A histidine near the start of the chain marks the site studied here, on a DOPA 4,5-dioxygenase family protein from Acidocella sp. It lies on a strand, in a patch that also takes in short stretches of helix and several loops. The binder was a nanobody of 118 residues.

Target sequence: MDCSDITSYHAHIYFRDEAERGRARDLREQIAARFCVQMGRWHDKPVGPHAAGMYQVAFEVALFARFVPWLMLNRQDLVVFLHPNTLMPRRDHETHAVWMGDRLPLCNLEQLDEKIEPNQREVVVPNVGPGVKWP

Starting nanobody: QVQLQESGGGLVQPGGSLRLSCAASGSFFIIERMGWYRQVPGKERELVATIDDEGEIVFADSARGRFTISRGNAKNTVYLQMNNLKPEDTAVYYCWSAYYPFNRRVTWGQGTQVTVSS

Residues are numbered sequentially along each chain, not by an antibody scheme. All structures and binding effects were computed, and none was measured. Each variant was built on, and compared with, the best design so far, called the baseline. Substitutions were always in the binder.

## Positions 105 and 106

The first variant changed Arg105 to His and Val106 to Tyr in CDR3. The starting design had no reliable placement on the target, so neither old residue had known partners. With these substitutions, the binder was predicted to bind less tightly. The variant also lacked a dependable pose, leaving no contacts to explain the result, and was dropped.

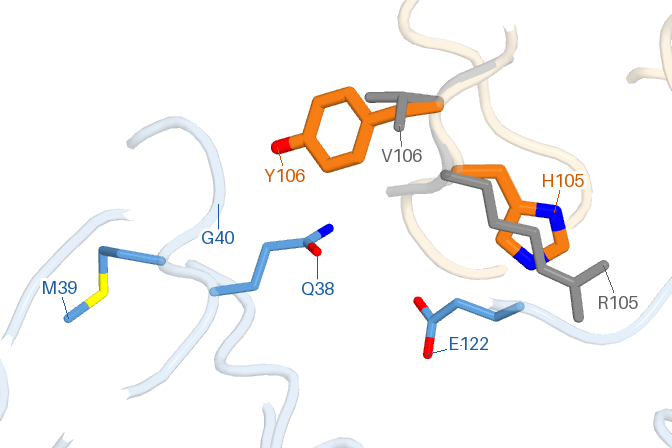
Arg105 to His and Val106 to Tyr near target Gln38, Met39 and Glu122, with the old binder laid onto the new pose (old side chains gray, new ones orange, target residues blue). Each close-up shows one of several predicted models, with close polar atoms joined by dashes; a bond that most other predictions lack is treated as absent in the text.

## Positions 53 and 57

In CDR2 of the same unplaced binder, Asp53 went to Ala and Ile57 to Val. Predicted recognition of the target was poorer. The pose remained uncertain, so no structural cause could be assigned, and the starting design stayed the baseline.

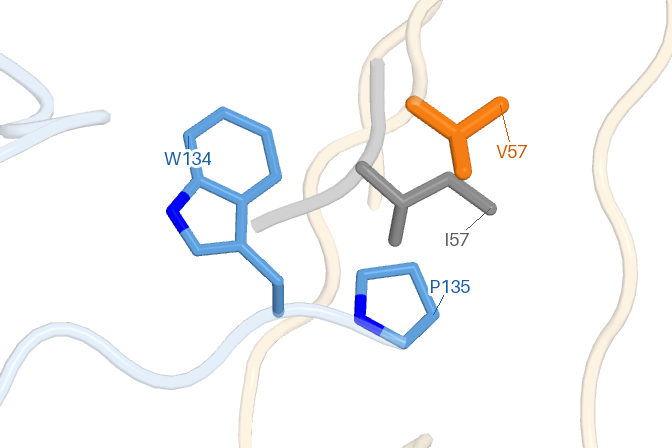
Ile57 to Val, with target Trp134 and Pro135.

## Positions 104 and 105

Two CDR3 arginines without defined partners were replaced, Arg104 to Asn and Arg105 to Tyr. The predicted advantage went to the variant, which became the baseline.

A defined pose emerged. Asn104 lay against target His10 and Glu122 and hydrogen-bonded to Gln56 and Glu122. Tyr105 rested on target Pro89, Asp113 and Ile116, bonding to the Asp113 backbone. A compact amide plausibly suited the polar cluster and a ring the surface beside it, though the gain belonged to the pair.

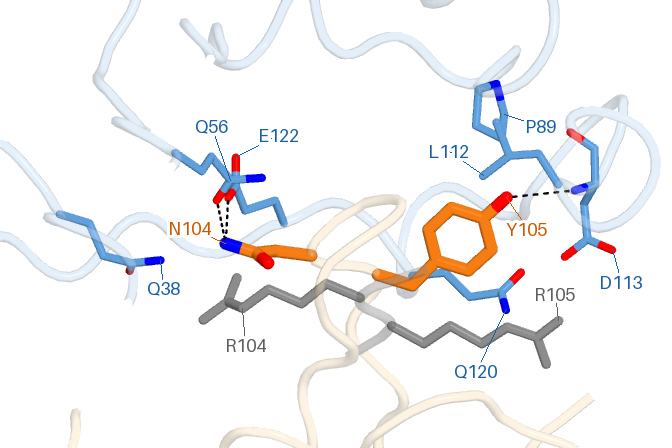
Arg104 to Asn and Arg105 to Tyr, with target Gln56, Pro89, Asp113 and Glu122.

## Position 106

Val106, which touched target Gln120 and Glu122 and shared a main-chain hydrogen bond with Gln120, went to Thr. In the model, the binder held the target about as tightly. Thr kept that bond and added others to the backbone of target Arg121 and Val123, but binder Phe29 and Asn103 lost contacts. Gains and losses may have cancelled, and Val was retained.

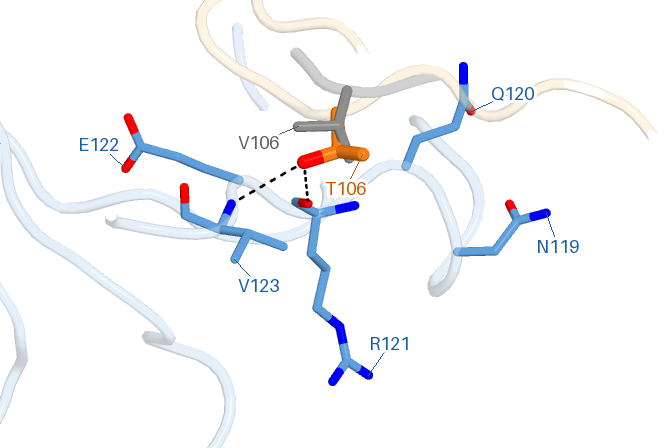
Val106 to Thr, with target Gln120, Arg121, Glu122 and Val123.

## Positions 53 and 100

This variant combined Asp53 to Asn with Tyr100 to Phe. Asp53 had formed a salt bridge with target Arg41, while Tyr100 lay against target His43, Met54 and Gln56. Predicted recognition was essentially intact. Asn53 had no lasting partner and Phe100 kept only His43, but binder Glu32 took over Arg41, perhaps compensating. The baseline stood.

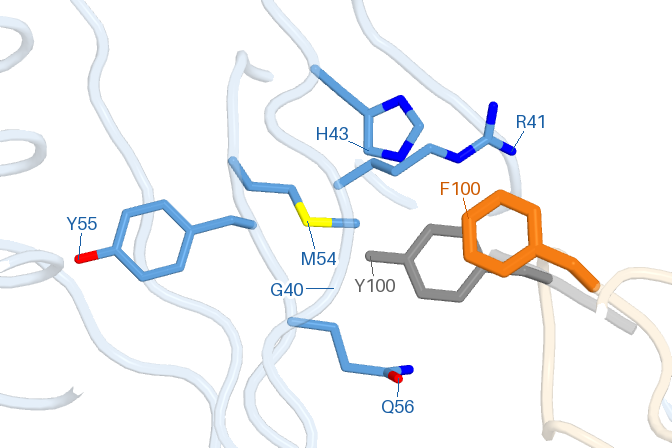
Tyr100 to Phe, with target His43, Met54 and Gln56.

## Positions 57 and 106

Ile57 to Pro was paired with Val106 to Ala. The isoleucine had only grazed target Pro135, and the valine had met Gln120 and Glu122. The computed comparison favored the variant, and both substitutions were kept.

Pro57 settled against target Pro135, while Ala106 preserved the main-chain bond to Gln120. Several contacts elsewhere lapsed, so the gain was not simply more touching surface. Proline may have stiffened CDR2, but the two effects were not separated.

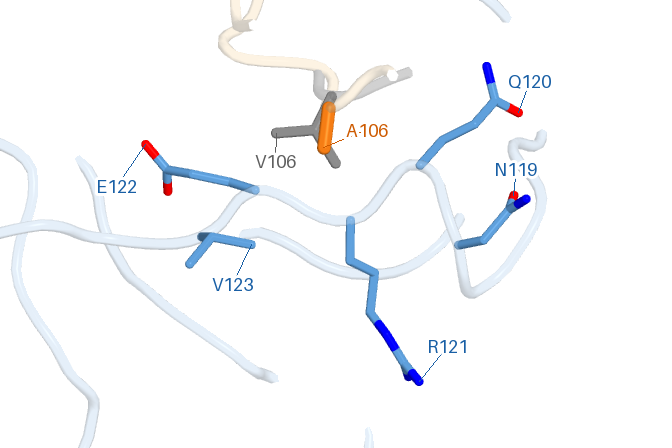
Val106 to Ala, with target Gln120 and Glu122.

## Positions 104 and 106

Two starting residues were restored, Asn104 to Arg and Ala106 to Val. Asn104 had been hydrogen-bonded to target His10, Gln56 and Glu122, and Ala106 to Gln120. With these reversions, the binder was predicted to bind far less tightly. It no longer had a reliable pose and was discarded. Since Val106 had been compatible with a defined pose before, Arg104 was the likelier cause.

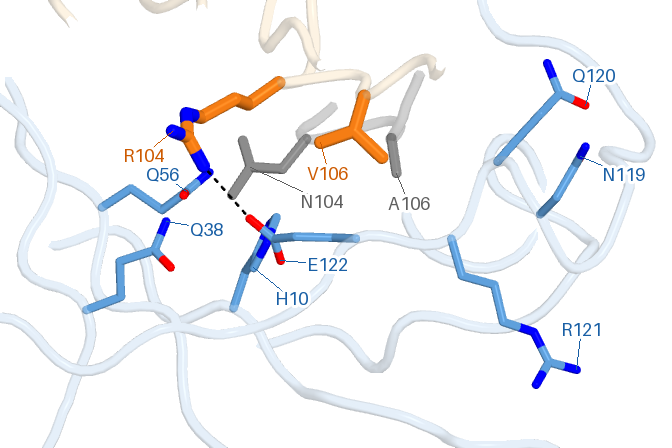
Asn104 to Arg and Ala106 to Val, with target His10, Gln56, Gln120 and Glu122.

## Position 103

Asn103, only loosely in contact with target His10, Asn85, Pro89 and Leu112, went to Thr. Modelled recognition was about the same. Thr merely brushed Leu112, so one marginal side chain seemed to have replaced another, and Asn stayed.

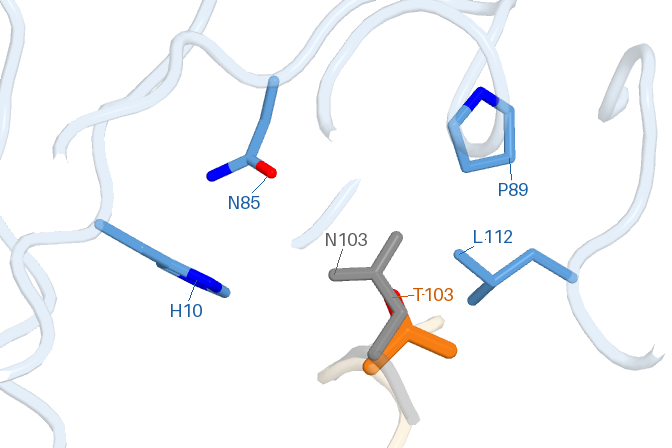
Asn103 to Thr, with target His10, Asn85, Pro89 and Leu112.

## Position 101

Pro101, which sat against target Val47, went to Lys. Predicted binding favored the variant, which became the baseline.

Lys101 had no persistent partner in this model. Binder Trp96 gained target Val125 and Asn104 regained packing against His10, while Asn104 and Tyr105 each gave up hydrogen bonding. Removing proline may have let CDR3 settle differently, but the contacts did not clearly explain the gain.

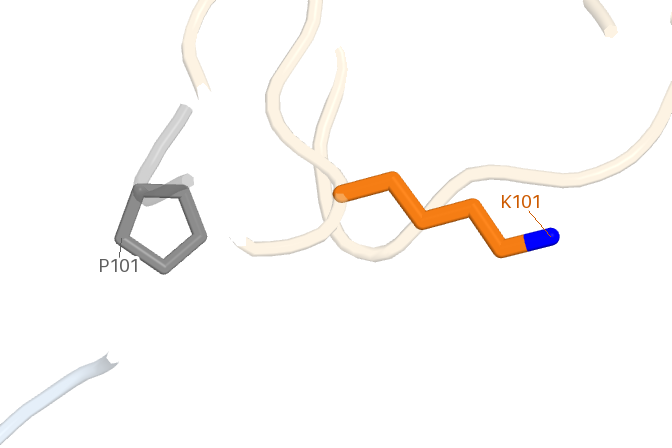
Pro101 to Lys, with the old binder laid onto the new pose and no target residue near enough to draw.

## Position 104

Asn104, lying against target His10 and Glu122 and bonded to Gln56, went to Asp. With this substitution, the binder was expected to bind far less tightly.

The pose shifted. Asp104 turned to target Arg41, forming a salt bridge, and bonded to His43, while binder Thr50, Arg64 and Trp96 lost their hold on Val125 and Lys133. Asp resembles Asn in shape but lacks its side-chain hydrogen-bond donor, and its charge was probably repelled by target Glu122. Asn was retained.

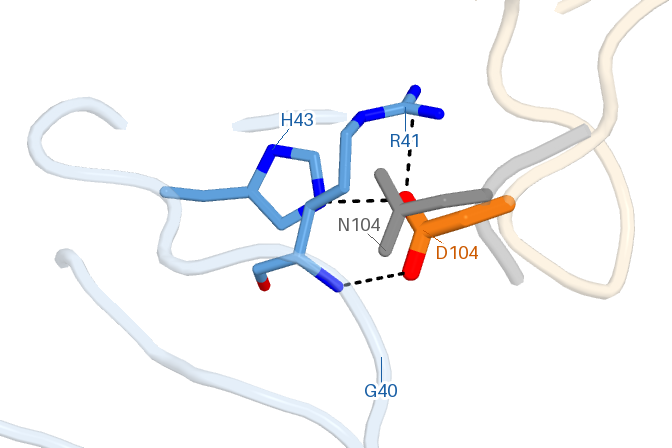
Asn104 to Asp, with target Gly40, Arg41 and His43 and the old binder laid onto the new pose.

## Position 58

Val58 in CDR2, which touched target Asn127, went to Thr. Predicted recognition was largely intact. Thr58 found no regular partner and binder Thr50 lost target Val125, suggesting that these contacts carried little weight. Val stayed.

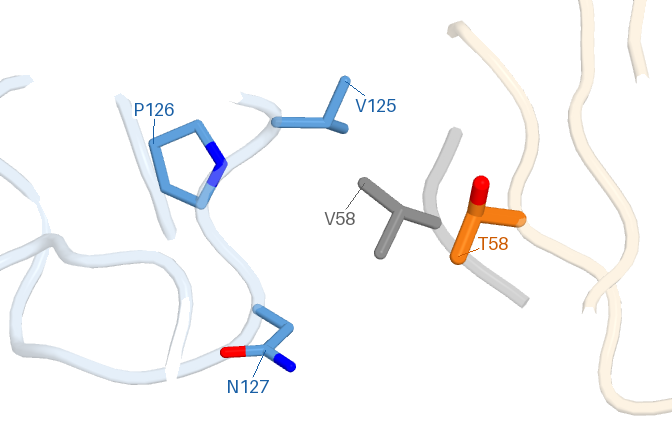
Val58 to Thr, with target Val125, Pro126 and Asn127.

## Position 103 beside Lys101

Asn103 to Thr was tried again, now with Lys101 present and the asparagine resting on target Leu112. The predicted advantage lay with the variant, and it became the baseline.

Thr103 also rested on Leu112, but binder Asn104 recovered hydrogen bonds to target His10 and Glu122, and Val58 reached Trp134. The branched threonine may have helped position its neighbor. Given the earlier tie, the benefit apparently depended on residue 101.

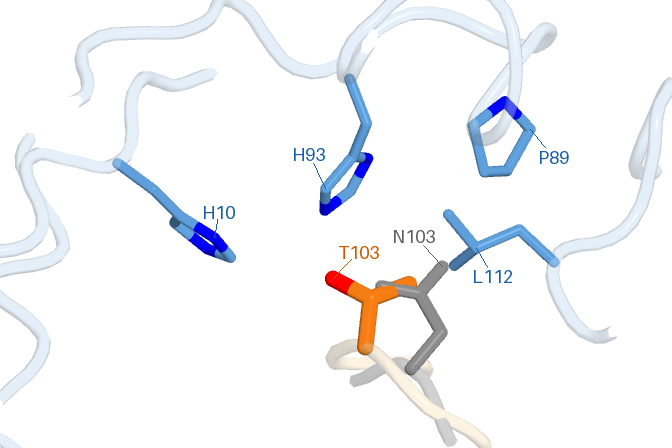
Asn103 to Thr, with target His10, His93 and Leu112.

## Positions 102 and 104

Phe102 to Tyr was combined with Asn104 to Arg. Phe102 had nestled among target Gly48, Pro49, Asn108, Gln111 and Leu112, and Asn104 had bonded to His10, Gln56 and Glu122. With both changes, predicted binding was less tight.

Tyr102 hydrogen-bonded to target Gln111 but left Gly48, Pro49 and Asn108. Arg104 kept the His10 and Gln56 bonds and formed a salt bridge with Glu122, so arginine could be accommodated here. The new polar contacts apparently did not repay the lost packing, although neither substitution could be blamed alone. Both were dropped.

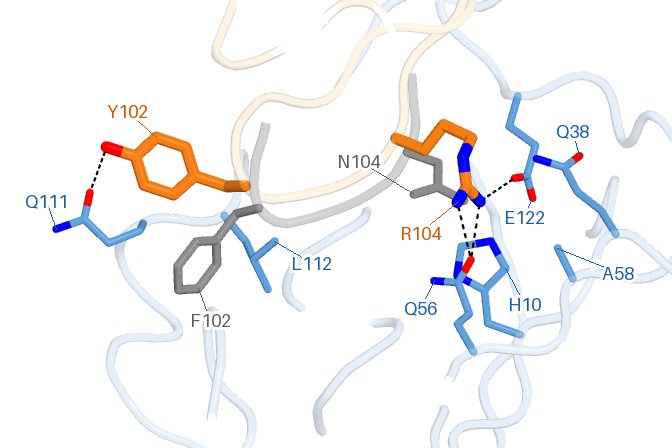
Phe102 to Tyr and Asn104 to Arg, with target His10, Gln56, Gln111 and Glu122.

## Positions 57 and 102

Pro57 to Arg accompanied Phe102 to Ile, replacing the residues that touched target Pro135 and the pocket between Pro49 and Leu112. Computed recognition was poorer. Arg57 only skimmed target Trp134, Ile102 missed Gly48 and Asn108, and binder Asn104 lost its bonds to His10 and Glu122. Isoleucine probably filled the pocket less well than a flat ring, though Arg57 may have shared responsibility. The baseline held.

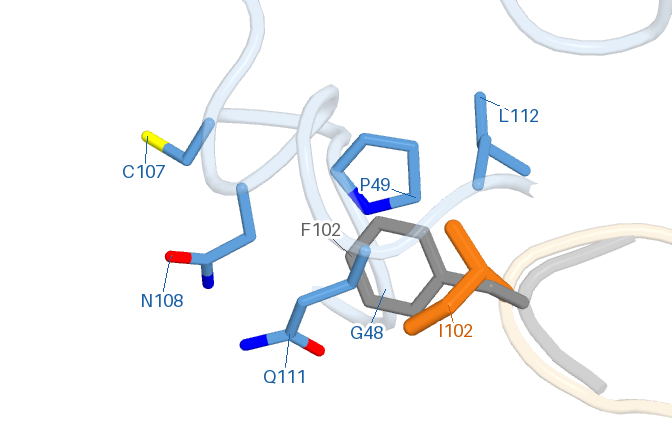
Phe102 to Ile, with target Gly48, Pro49, Asn108, Gln111 and Leu112.

## Positions 53 and 98

Asp53 to Tyr was made with Ala98 to Gln. Asp53 had paired with target Arg41, whereas Ala98 had no stable contact. The prediction favored the variant, and both were carried forward.

Gln98 hydrogen-bonded to target Gln38, a role binder Arg33 gave up, and Thr103 gained target His93. Tyr53 scarcely reached Arg41, but binder Glu32 again took up the salt bridge. Glutamine's longer reach may have helped, though it was never tested alone.

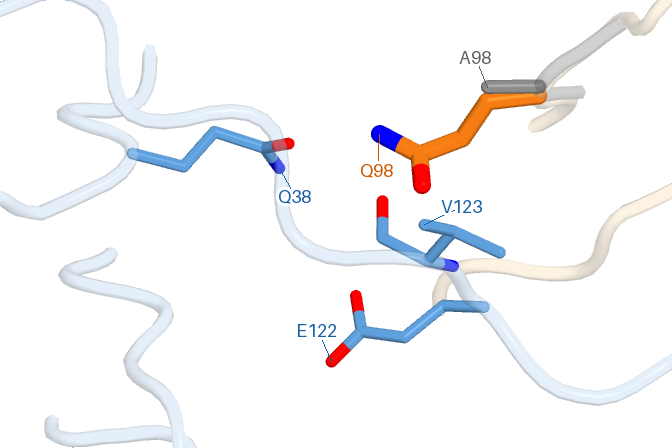
Ala98 to Gln, with target Gln38, Glu122 and Val123.

## Position 103 in the altered loop

Thr103, seated against target His93 and Leu112, went to Pro. With proline, the binder was predicted to bind less tightly. Pro103 touched target Pro89 instead. Despite some new contacts, binder Gln98 lost Gln38, Trp96 lost Val125 and Phe102 lost Asn108. The constrained backbone probably reshaped CDR3, and Thr was retained.

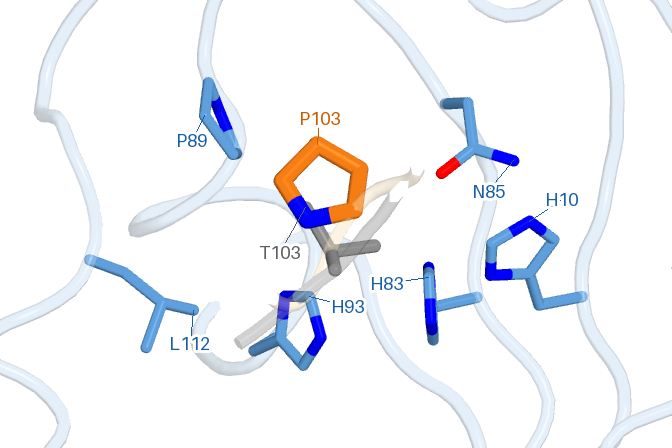
Thr103 to Pro, with target Pro89, His93 and Leu112.

## What the site asks of a binder

The best design carried Tyr53, Pro57, Gln98, Lys101, Thr103, Asn104, Tyr105 and Ala106. Its interface was modelled with confidence, and its predicted binding was far better than that of the start.

Final nanobody: QVQLQESGGGLVQPGGSLRLSCAASGSFFIIERMGWYRQVPGKERELVATIDYEGEPVFADSARGRFTISRGNAKNTVYLQMNNLKPEDTAVYYCWSQYYKFTNYATWGQGTQVTVSS

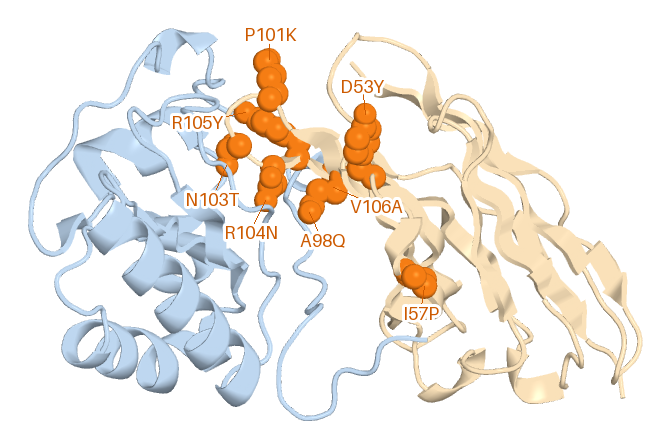
The final complex, with the target pale blue, the binder pale orange and side chains differing from the start as orange spheres.

The predictions favored an interface carried by CDR3. Binder position 104 was best served by a neutral amide bonding to target His10, Gln56 and Glu122. Around it, the preferred residues were phenylalanine at 102 for the Pro49 and Leu112 pocket, threonine at 103 against His93 and Leu112, and tyrosine at 105 against Pro89, Asp113 and Ile116. A small residue sufficed at 106, which bonded to target Gln120 through its main chain.

In the final model, binder Lys101 and Glu32 formed salt bridges with target Asp113 and Arg41, respectively, and Gln98 bonded to Gln38. Binder Tyr37, Thr50, Val58 and Trp96 covered the target stretch from Val123 to Asn127.

The predictions argued most strongly against an acid at 104, and also against proline at 103. Arginine at 104 and replacements of Phe102 appeared only in poorer paired variants. Added hydrogen bonds or salt bridges were not enough in themselves, and the favored designs kept Asn104 in its polar cluster with its neighbors well packed.